Client: The target is a nuclear transport factor 2 family protein from Mycetocola: MTSPHHSPIIDRFFDLMEGDKKWLVAEVFSPDAVVTDDGQSHHGTAAIIDWLGGDASEYEVTSTWISSRELGAATAVTQLLEGNFPGGRVQLVYTFEVGAAGLIDALSIVAE

The starting nanobody, numbered sequentially along its chain, is: EVQLVESGGGLVQAGGSLRLSCVASGITDKLNNFAWYRQPPGNERDWVATILSVGSAYADSVKGRFTVSRDNAKNTLYLQMNSLEPEDTATYYCWDFKRGIWGQGTLVTVSS

Co-folded model of the target and the binder:
Amino acid sequence: MTSPHHSPIIDRFFDLMEGDKKWLVAEVFSPDAVVTDDGQSHHGTAAIIDWLGGDASEYEVTSTWISSRELGAATAVTQLLEGNFPGGRVQLVYTFEVGAAGLIDALSIVAE
Amino acid sequence: EVQLVESGGGLVQAGGSLRLSCVASGITDKLNNFAWYRQPPGNERDWVATILSVGSAYADSVKGRFTVSRDNAKNTLYLQMNSLEPEDTATYYCWDFKRGIWGQGTLVTVSS
């Protein structure tokens, strides 16, 4: 049994990030969802597709799941990114708000 | 031909703010492989921040004070520098780490 404390939609988000099927954003995010990444907001399905789809990583990066944590109605997931980019490593905290329909309504990504 | 041109440097009082720009001409893809470095007078070039496809990374000395961002429509990277200290005095460079190309730099002087 693989029933973690967080919503399964969060696992689908990370699968979407690793895959090449960025057009599936509507199956993960609500139609008016907001992603805030590095201080920039992307509102709605079209903007989120653009945020995900055009910029395949051009440097080698590995991601390691560090932890997840419930914060009231939100879920915060920490991943460690390591690679041969300047700085070499960063922890990113993904904070998900999942709506009543089971889709992501908001996602905030910040470096720790 | 690819060129990086920094601008926005100048003289600022301690506690002040500046926003640096790096215009990346000759690049048609999104700005996902770039970093900011700085070289204090008489010292080595130090890493400041890296912008990734998702998230960004910062040197400990600038976390919470500096923010990187991009405007892909203008082919421009930004470094927002707040709460500046005299130790932030340096020539600031953007670096395309995919192509190995440096800009010419913009001088920031922070007076006490």

Consultant: Every structure and binding outcome here is predicted by computation, and none comes from an experiment.

Client: What does A35Y+T50I do to the nanobody?

Consultant: It makes a far poorer predicted binder. In the parent sequence, meaning the best design so far, Ala35 rests against target Pro86, while Thr50 touches target Phe85 and Pro86 and hydrogen-bonds to the proline's backbone. The variant has no reliable pose, perhaps because it adds bulk and removes the threonine hydroxyl.

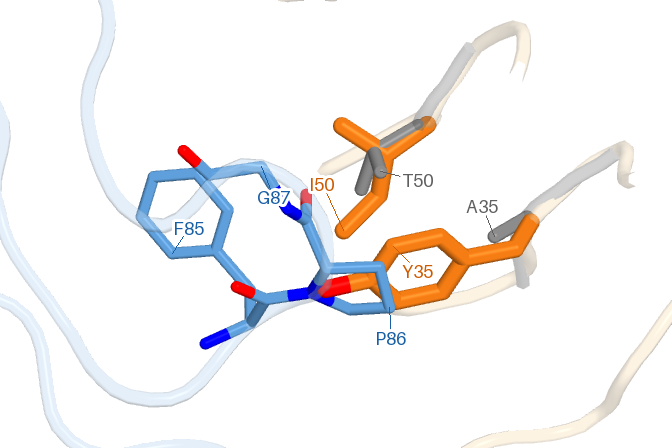
A35Y+T50I is overlaid on the parent pose near target Phe85 and Pro86, with old side chains gray, new ones orange and target residues blue. These views use one predicted model apiece and draw its polar contacts as dashes; some don't hold up in repeat predictions, and the text doesn't count them.

Client: How about F97I+K98R, in CDR3?

Consultant: That scores below the parent sequence. Binder Ile97 keeps the phenylalanine's contacts with target Tyr59 and Pro86 but misses Phe85, while binder Arg98 adds a salt bridge to target Glu58. Elsewhere, binder Lys30 trades its hydrogen bond to the target's Asp50 backbone for contact with Gly53, and binder Tyr37 leaves target Pro86. The losses apparently outweigh the new charge pair.

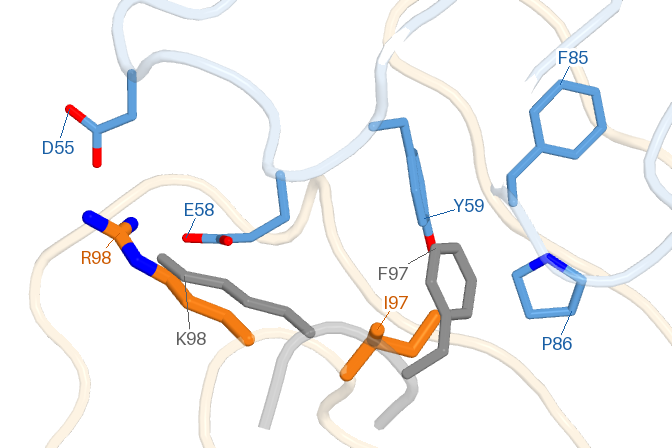
F97I+K98R is shown with target Glu58, Tyr59, Phe85 and Pro86.

Client: And T50W+G55K?

Consultant: This is expected to be a much weaker binder. It cannot be placed with confidence. Tryptophan may be too large for binder Thr50's spot beside target Pro86, and lysine may crowd the place where binder Gly55's backbone hydrogen-bonds to target Asp37.

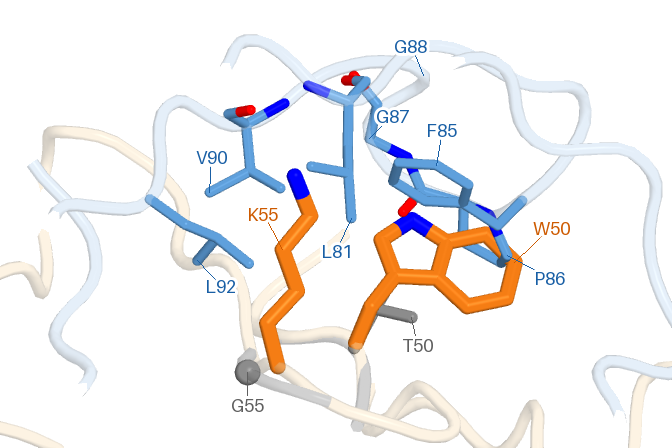
T50W+G55K is laid onto the parent pose near target Phe85, Pro86 and Val90.

Client: What happens with F97N+K98N?

Consultant: It is a better predicted binder and becomes the parent sequence. Binder Asn97 gives up the ring's contacts with target Tyr59 and Phe85, stays against Pro86 and hydrogen-bonds to the backbone of Asn84. Binder Asn98 loses the lysine's contact with target Glu58, and binder Val54 exchanges target Met17 for Tyr94. A small amide may suit the target backbone here, though neither mutation can be credited alone.

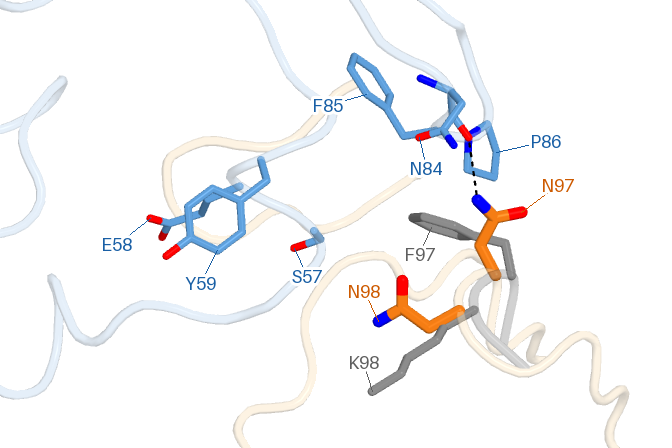
F97N+K98N appears with target Glu58, Tyr59, Asn84 and Pro86.

Client: From there, what about T50L+W95L?

Consultant: The variant scores far below its parent, and its placement is uncertain. Binder Trp95 only grazes target Pro86, though it might support the nanobody's own loop. Leucine at binder position 50 cannot supply threonine's side-chain hydrogen bond.

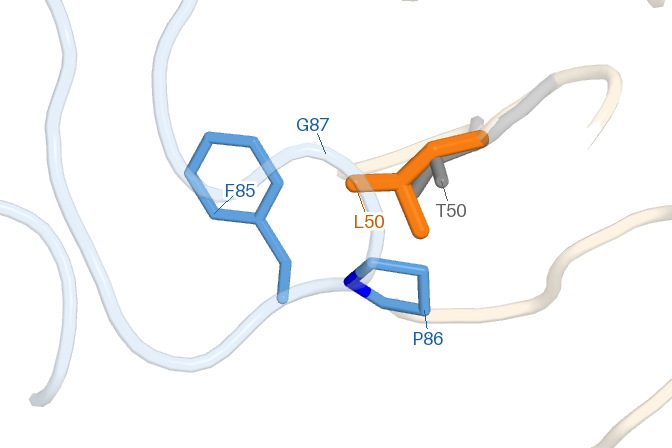
T50L is superimposed on the parent pose beside target Phe85 and Pro86.

Client: How does A57K+N98L fare?

Consultant: Predicted binding is much weaker, with no dependable pose. Binder Ala57 sits against target Val90, a nonpolar neighbor that probably suits a long, charged lysine poorly. Binder Asn98 has no stable contact to lose.

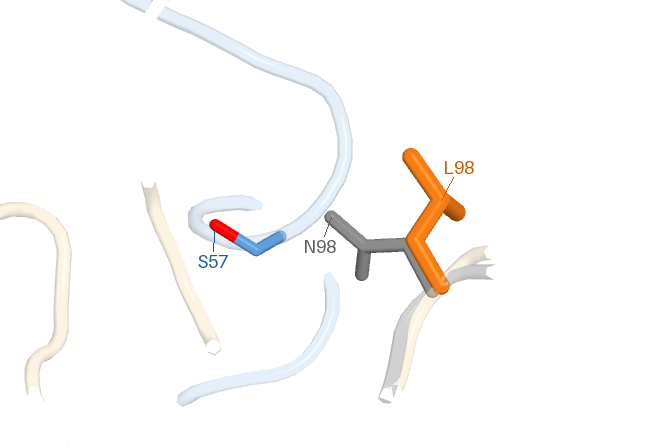
N98L is overlaid on the parent pose near target Ser57.

Client: What of N32Y+N97L?

Consultant: It is a far poorer predicted binder. Leucine lacks the amide of binder Asn97, which bonds to target Asn84, and tyrosine adds bulk where binder Asn32 just brushes target Asp55. The new contacts are too uncertain to say which matters.

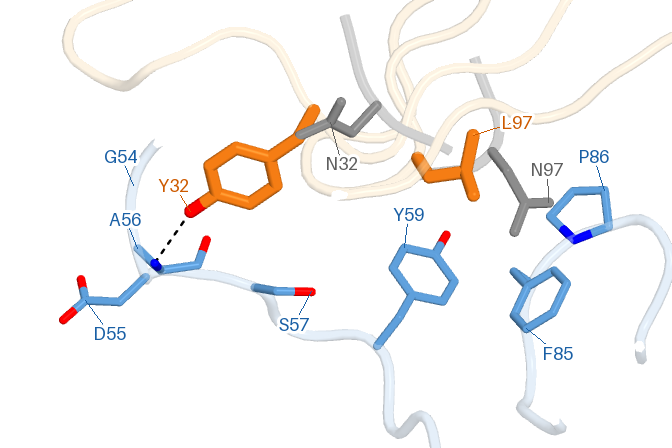
N32Y+N97L is drawn with target Asp55, Tyr59 and Pro86.

Client: And G55A+Y58Q, in CDR2?

Consultant: That falls far below the parent sequence, without a convincing pose. Binder Gly55 and Tyr58 hydrogen-bond to target Asp37 and Asp38, respectively, and the tyrosine also lies against Asp38. Adding a methyl and removing a ring may spoil the fit to this acidic pair.

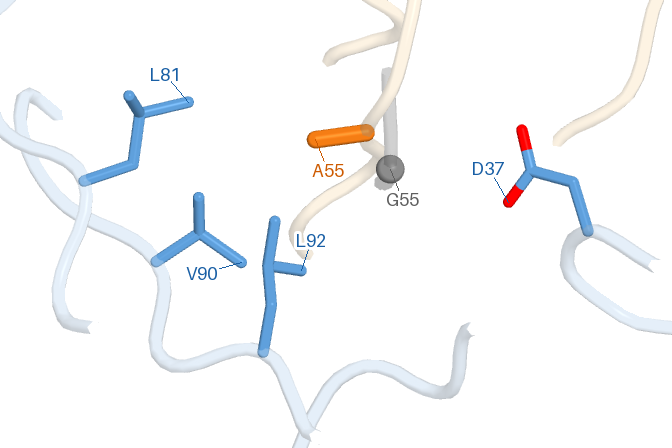
G55A is shown with target Asp37, Leu81, Val90 and Leu92.

Client: What does T50G+N98D give?

Consultant: A much weaker binder is expected, and no clear arrangement emerges. Glycine removes the side chain through which binder Thr50 meets target Phe85 and Pro86, so crowding cannot be the only concern there. Binder Asp98 might also repel target Glu58.

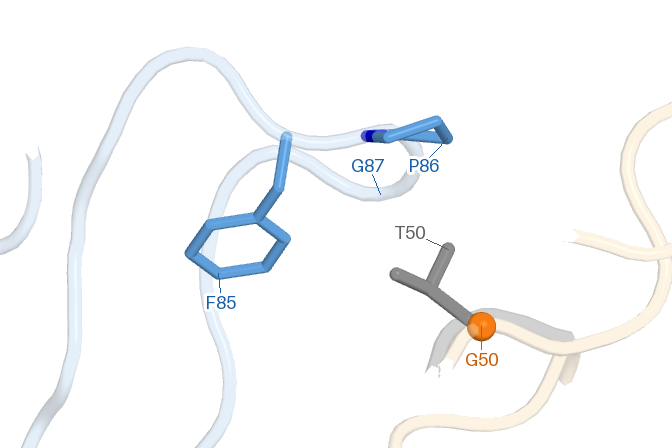
T50G is laid onto the parent pose beside target Phe85 and Pro86.

Client: How about V54P+G55M?

Consultant: It scores far lower than the parent and has no trustworthy pose. Binder Val54 occupies a hydrophobic patch formed by target Trp51, Tyr94 and Ile109. Introducing proline while replacing the adjacent glycine restricts the backbone, which could disrupt both that packing and the bond to target Asp37.

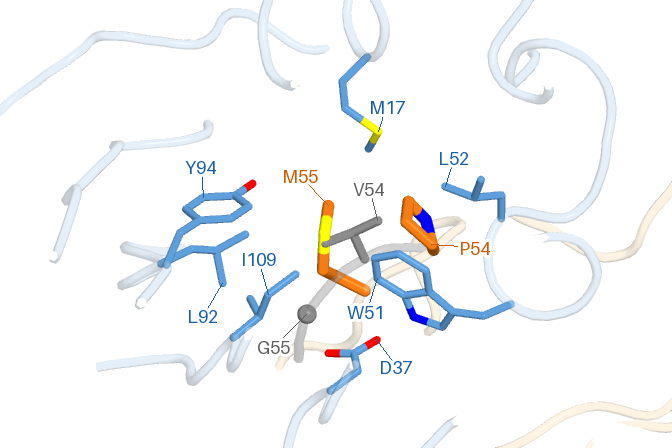
V54P+G55M appears with target Asp37, Trp51, Tyr94 and Ile109.

Client: What is the result for S56R+A57P?

Consultant: This is a much poorer predicted binder. Binder Arg56 replaces serine's hydrogen bond to target Asp38 with a salt bridge, and binder Pro57 reaches target Phe85 as well as Val90. However, binder Thr50 loses target Phe85, and binder Gly55 loses its bond to target Asp37. The local gains seem to come at their neighbors' expense.

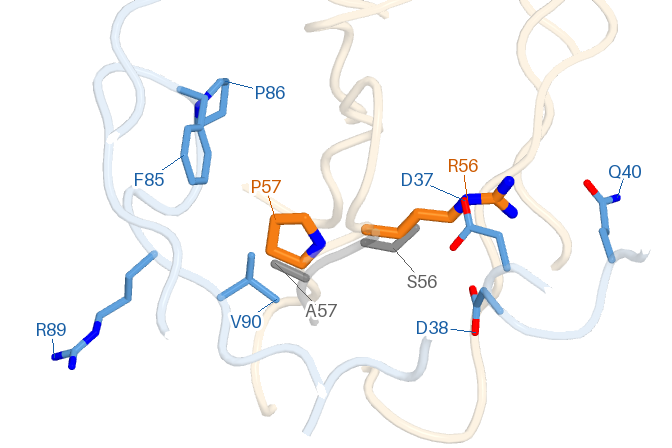
S56R+A57P is drawn with target Asp37, Asp38, Phe85 and Val90.

Client: And N32R+V54L?

Consultant: It ranks far below the parent sequence. Where asparagine only skims target Asp55, binder Arg32 contacts it and hydrogen-bonds to the target's Gly53 backbone. Binder Leu54 keeps target Trp51 and Ile109 and swaps Tyr94 for Met17. These contacts do not explain the drop.

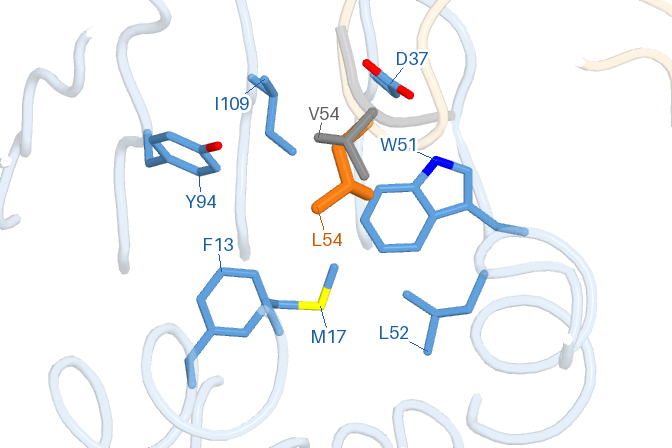
V54L is shown among target Met17, Trp51, Tyr94 and Ile109.

Client: What about S56D+A57I?

Consultant: Binding is expected to be much weaker, and the pose is unresolved. Aspartate puts a negative charge where binder Ser56 bonds to target Asp38, so repulsion is plausible. Isoleucine may also overfill alanine's space against target Val90.

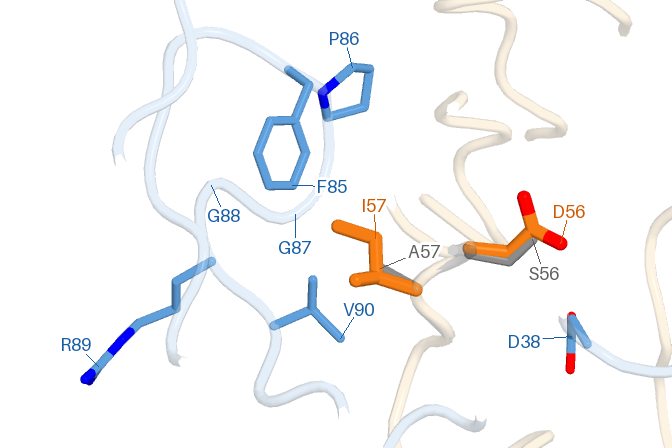
S56D+A57I is overlaid on the parent pose near target Asp38 and Val90.

Client: How does N33D+G55A compare?

Consultant: It is a far poorer predicted binder, with no reliable placement. Binder Asn33 has only glancing contact with target Phe85 and Pro86. Alanine may again disturb the binder backbone's approach to target Asp37, but the added charge could matter too.

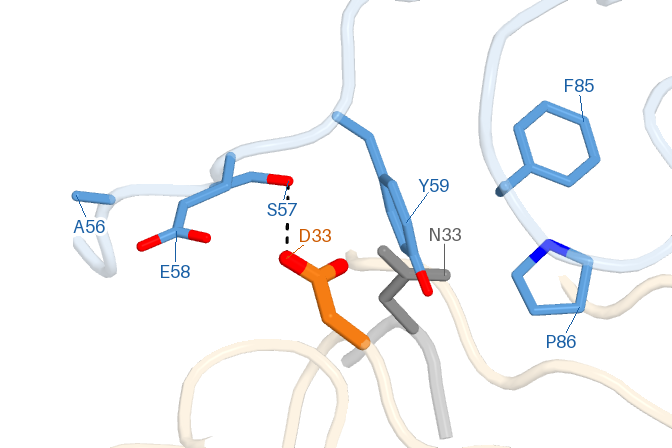
N33D appears with target Glu58, Tyr59, Phe85 and Pro86.

Client: And K30N+N33I, both in CDR1?

Consultant: The pair scores far below the parent and yields no clear pose. In this parent, Lys30 only skims target Asp50, Trp51 and Gly53, and binder Asn33 is similarly peripheral, so the contacts offer little explanation.

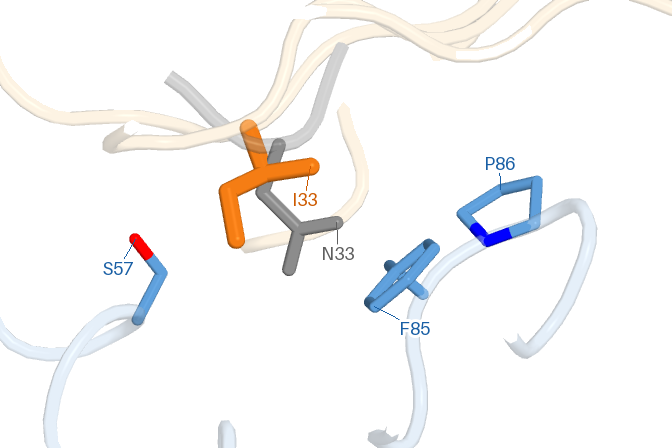
N33I is superimposed on the parent pose near target Ser57, Phe85 and Pro86.

Client: What does T50N+A57D do?

Consultant: It is expected to bind much more weakly, and its position is uncertain. Asparagine can hydrogen-bond but may not reproduce binder Thr50's fit against target Phe85 and Pro86. Binder Asp57 would bring a charge against nonpolar target Val90.

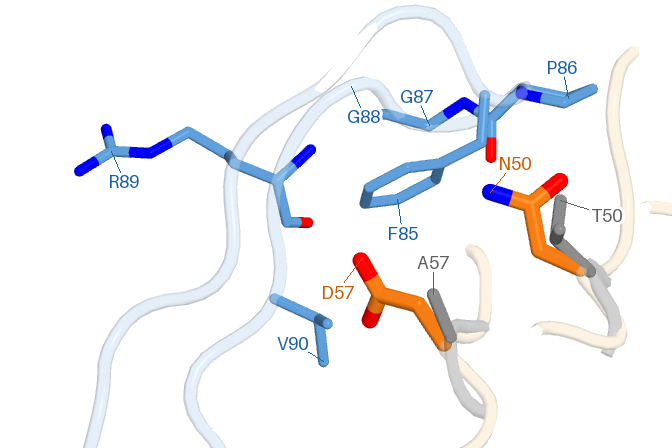
T50N+A57D is laid onto the parent pose beside target Phe85, Pro86 and Val90.

Client: How about N32H+G55S?

Consultant: That is a much poorer predicted binder, lacking a dependable pose. Histidine enlarges binder residue 32 near target Asp55. Even serine may be too much at binder position 55, if bonding to target Asp37 requires glycine's size or flexibility.

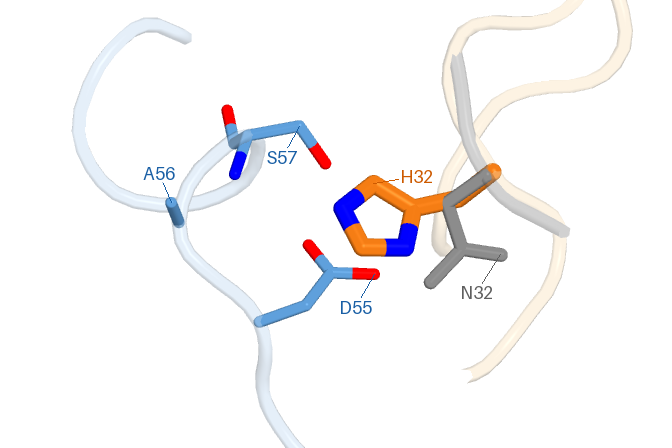
N32H is overlaid on the parent pose near target Asp55, Ala56 and Ser57.

Client: What happens with S53L+N98K?

Consultant: It scores above the parent sequence and takes its place. Binder Ser53 hardly reaches target Asp37 and Trp51, whereas leucine lies against target Lys22 and Leu52, plausibly matching their hydrocarbon portions. The restored binder Lys98 meets target Glu58 again. Binder Asn32 gains contact with target Ser57, and binder Asn33 hydrogen-bonds to target Glu58 and Tyr59, although the bonds from binder Tyr58 to target Asp38 and binder Asn97 to target Asn84 disappear. Either mutation, or both, could be responsible.

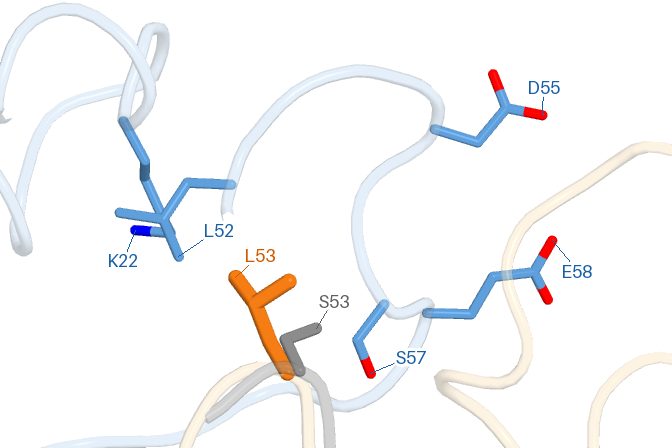
S53L is shown with target Lys22 and Leu52.

Client: And A35M+N97Y?

Consultant: A far weaker binder is predicted, with no convincing pose. Binder Ala35 touches target Pro86, and binder Asn97 now rests on target Tyr59. Methionine may crowd the proline. Size is a less persuasive explanation for tyrosine, since the starting design accommodates phenylalanine there.

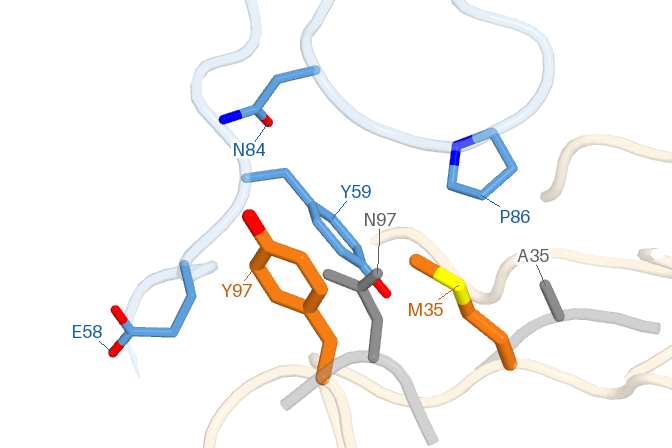
A35M+N97Y is drawn with target Tyr59, Asn84 and Pro86.

Client: Which design is best overall?

Consultant: The one carrying S53L+F97N, with position 98 back to lysine. It is a far better predicted binder than the start, and its modelled interface is moderately confident. Its sequence is: EVQLVESGGGLVQAGGSLRLSCVASGITDKLNNFAWYRQPPGNERDWVATILLVGSAYADSVKGRFTVSRDNAKNTLYLQMNSLEPEDTATYYCWDNKRGIWGQGTLVTVSS

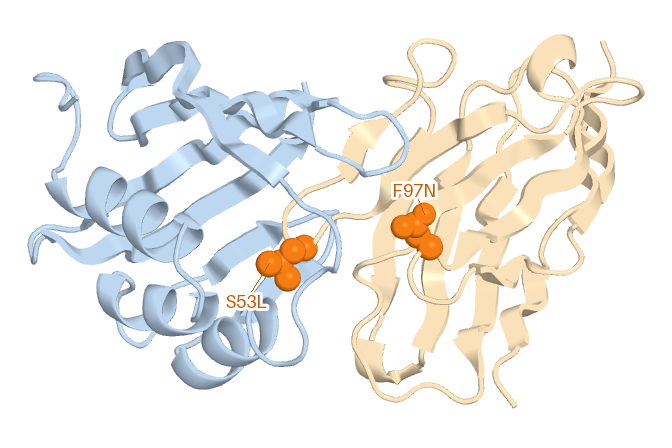
The whole complex shows the target in pale blue and the binder in pale orange, with the S53L+F97N side chains as orange spheres.

Client: So what does this target want from a binder?

Consultant: The predictions favor close packing around target Tyr59, Phe85 and Pro86, supplied by binder Ala35, Trp47, Thr50 and Leu52. Thr50 combines a compact shape with a hydrogen bond to the target backbone. Nonpolar side chains also suit the binder at Leu53, against target Lys22 and Leu52; at Val54, against target Trp51, Tyr94 and Ile109; and at Ala57, against target Val90.

The target's acidic residues call for hydrogen-bonding or positive partners. Target Asp37 takes the binder's Gly55 backbone, target Asp38 takes binder Ser56 and Arg70, and target Asp50 and Glu58 take binder Lys30 and Lys98, respectively. Small polar side chains are favored at binder Asn32 and Asn33, which bond along the target from Asp55 to Tyr59, and at binder Asn97.

The predictions argue against replacing binder Thr50 or Gly55, enlarging Ala35 or Ala57, putting proline into CDR2, or placing negative charge beside the target's acidic residues. Because the mutations come in pairs, each of these cautions is an inference from patterns across variants.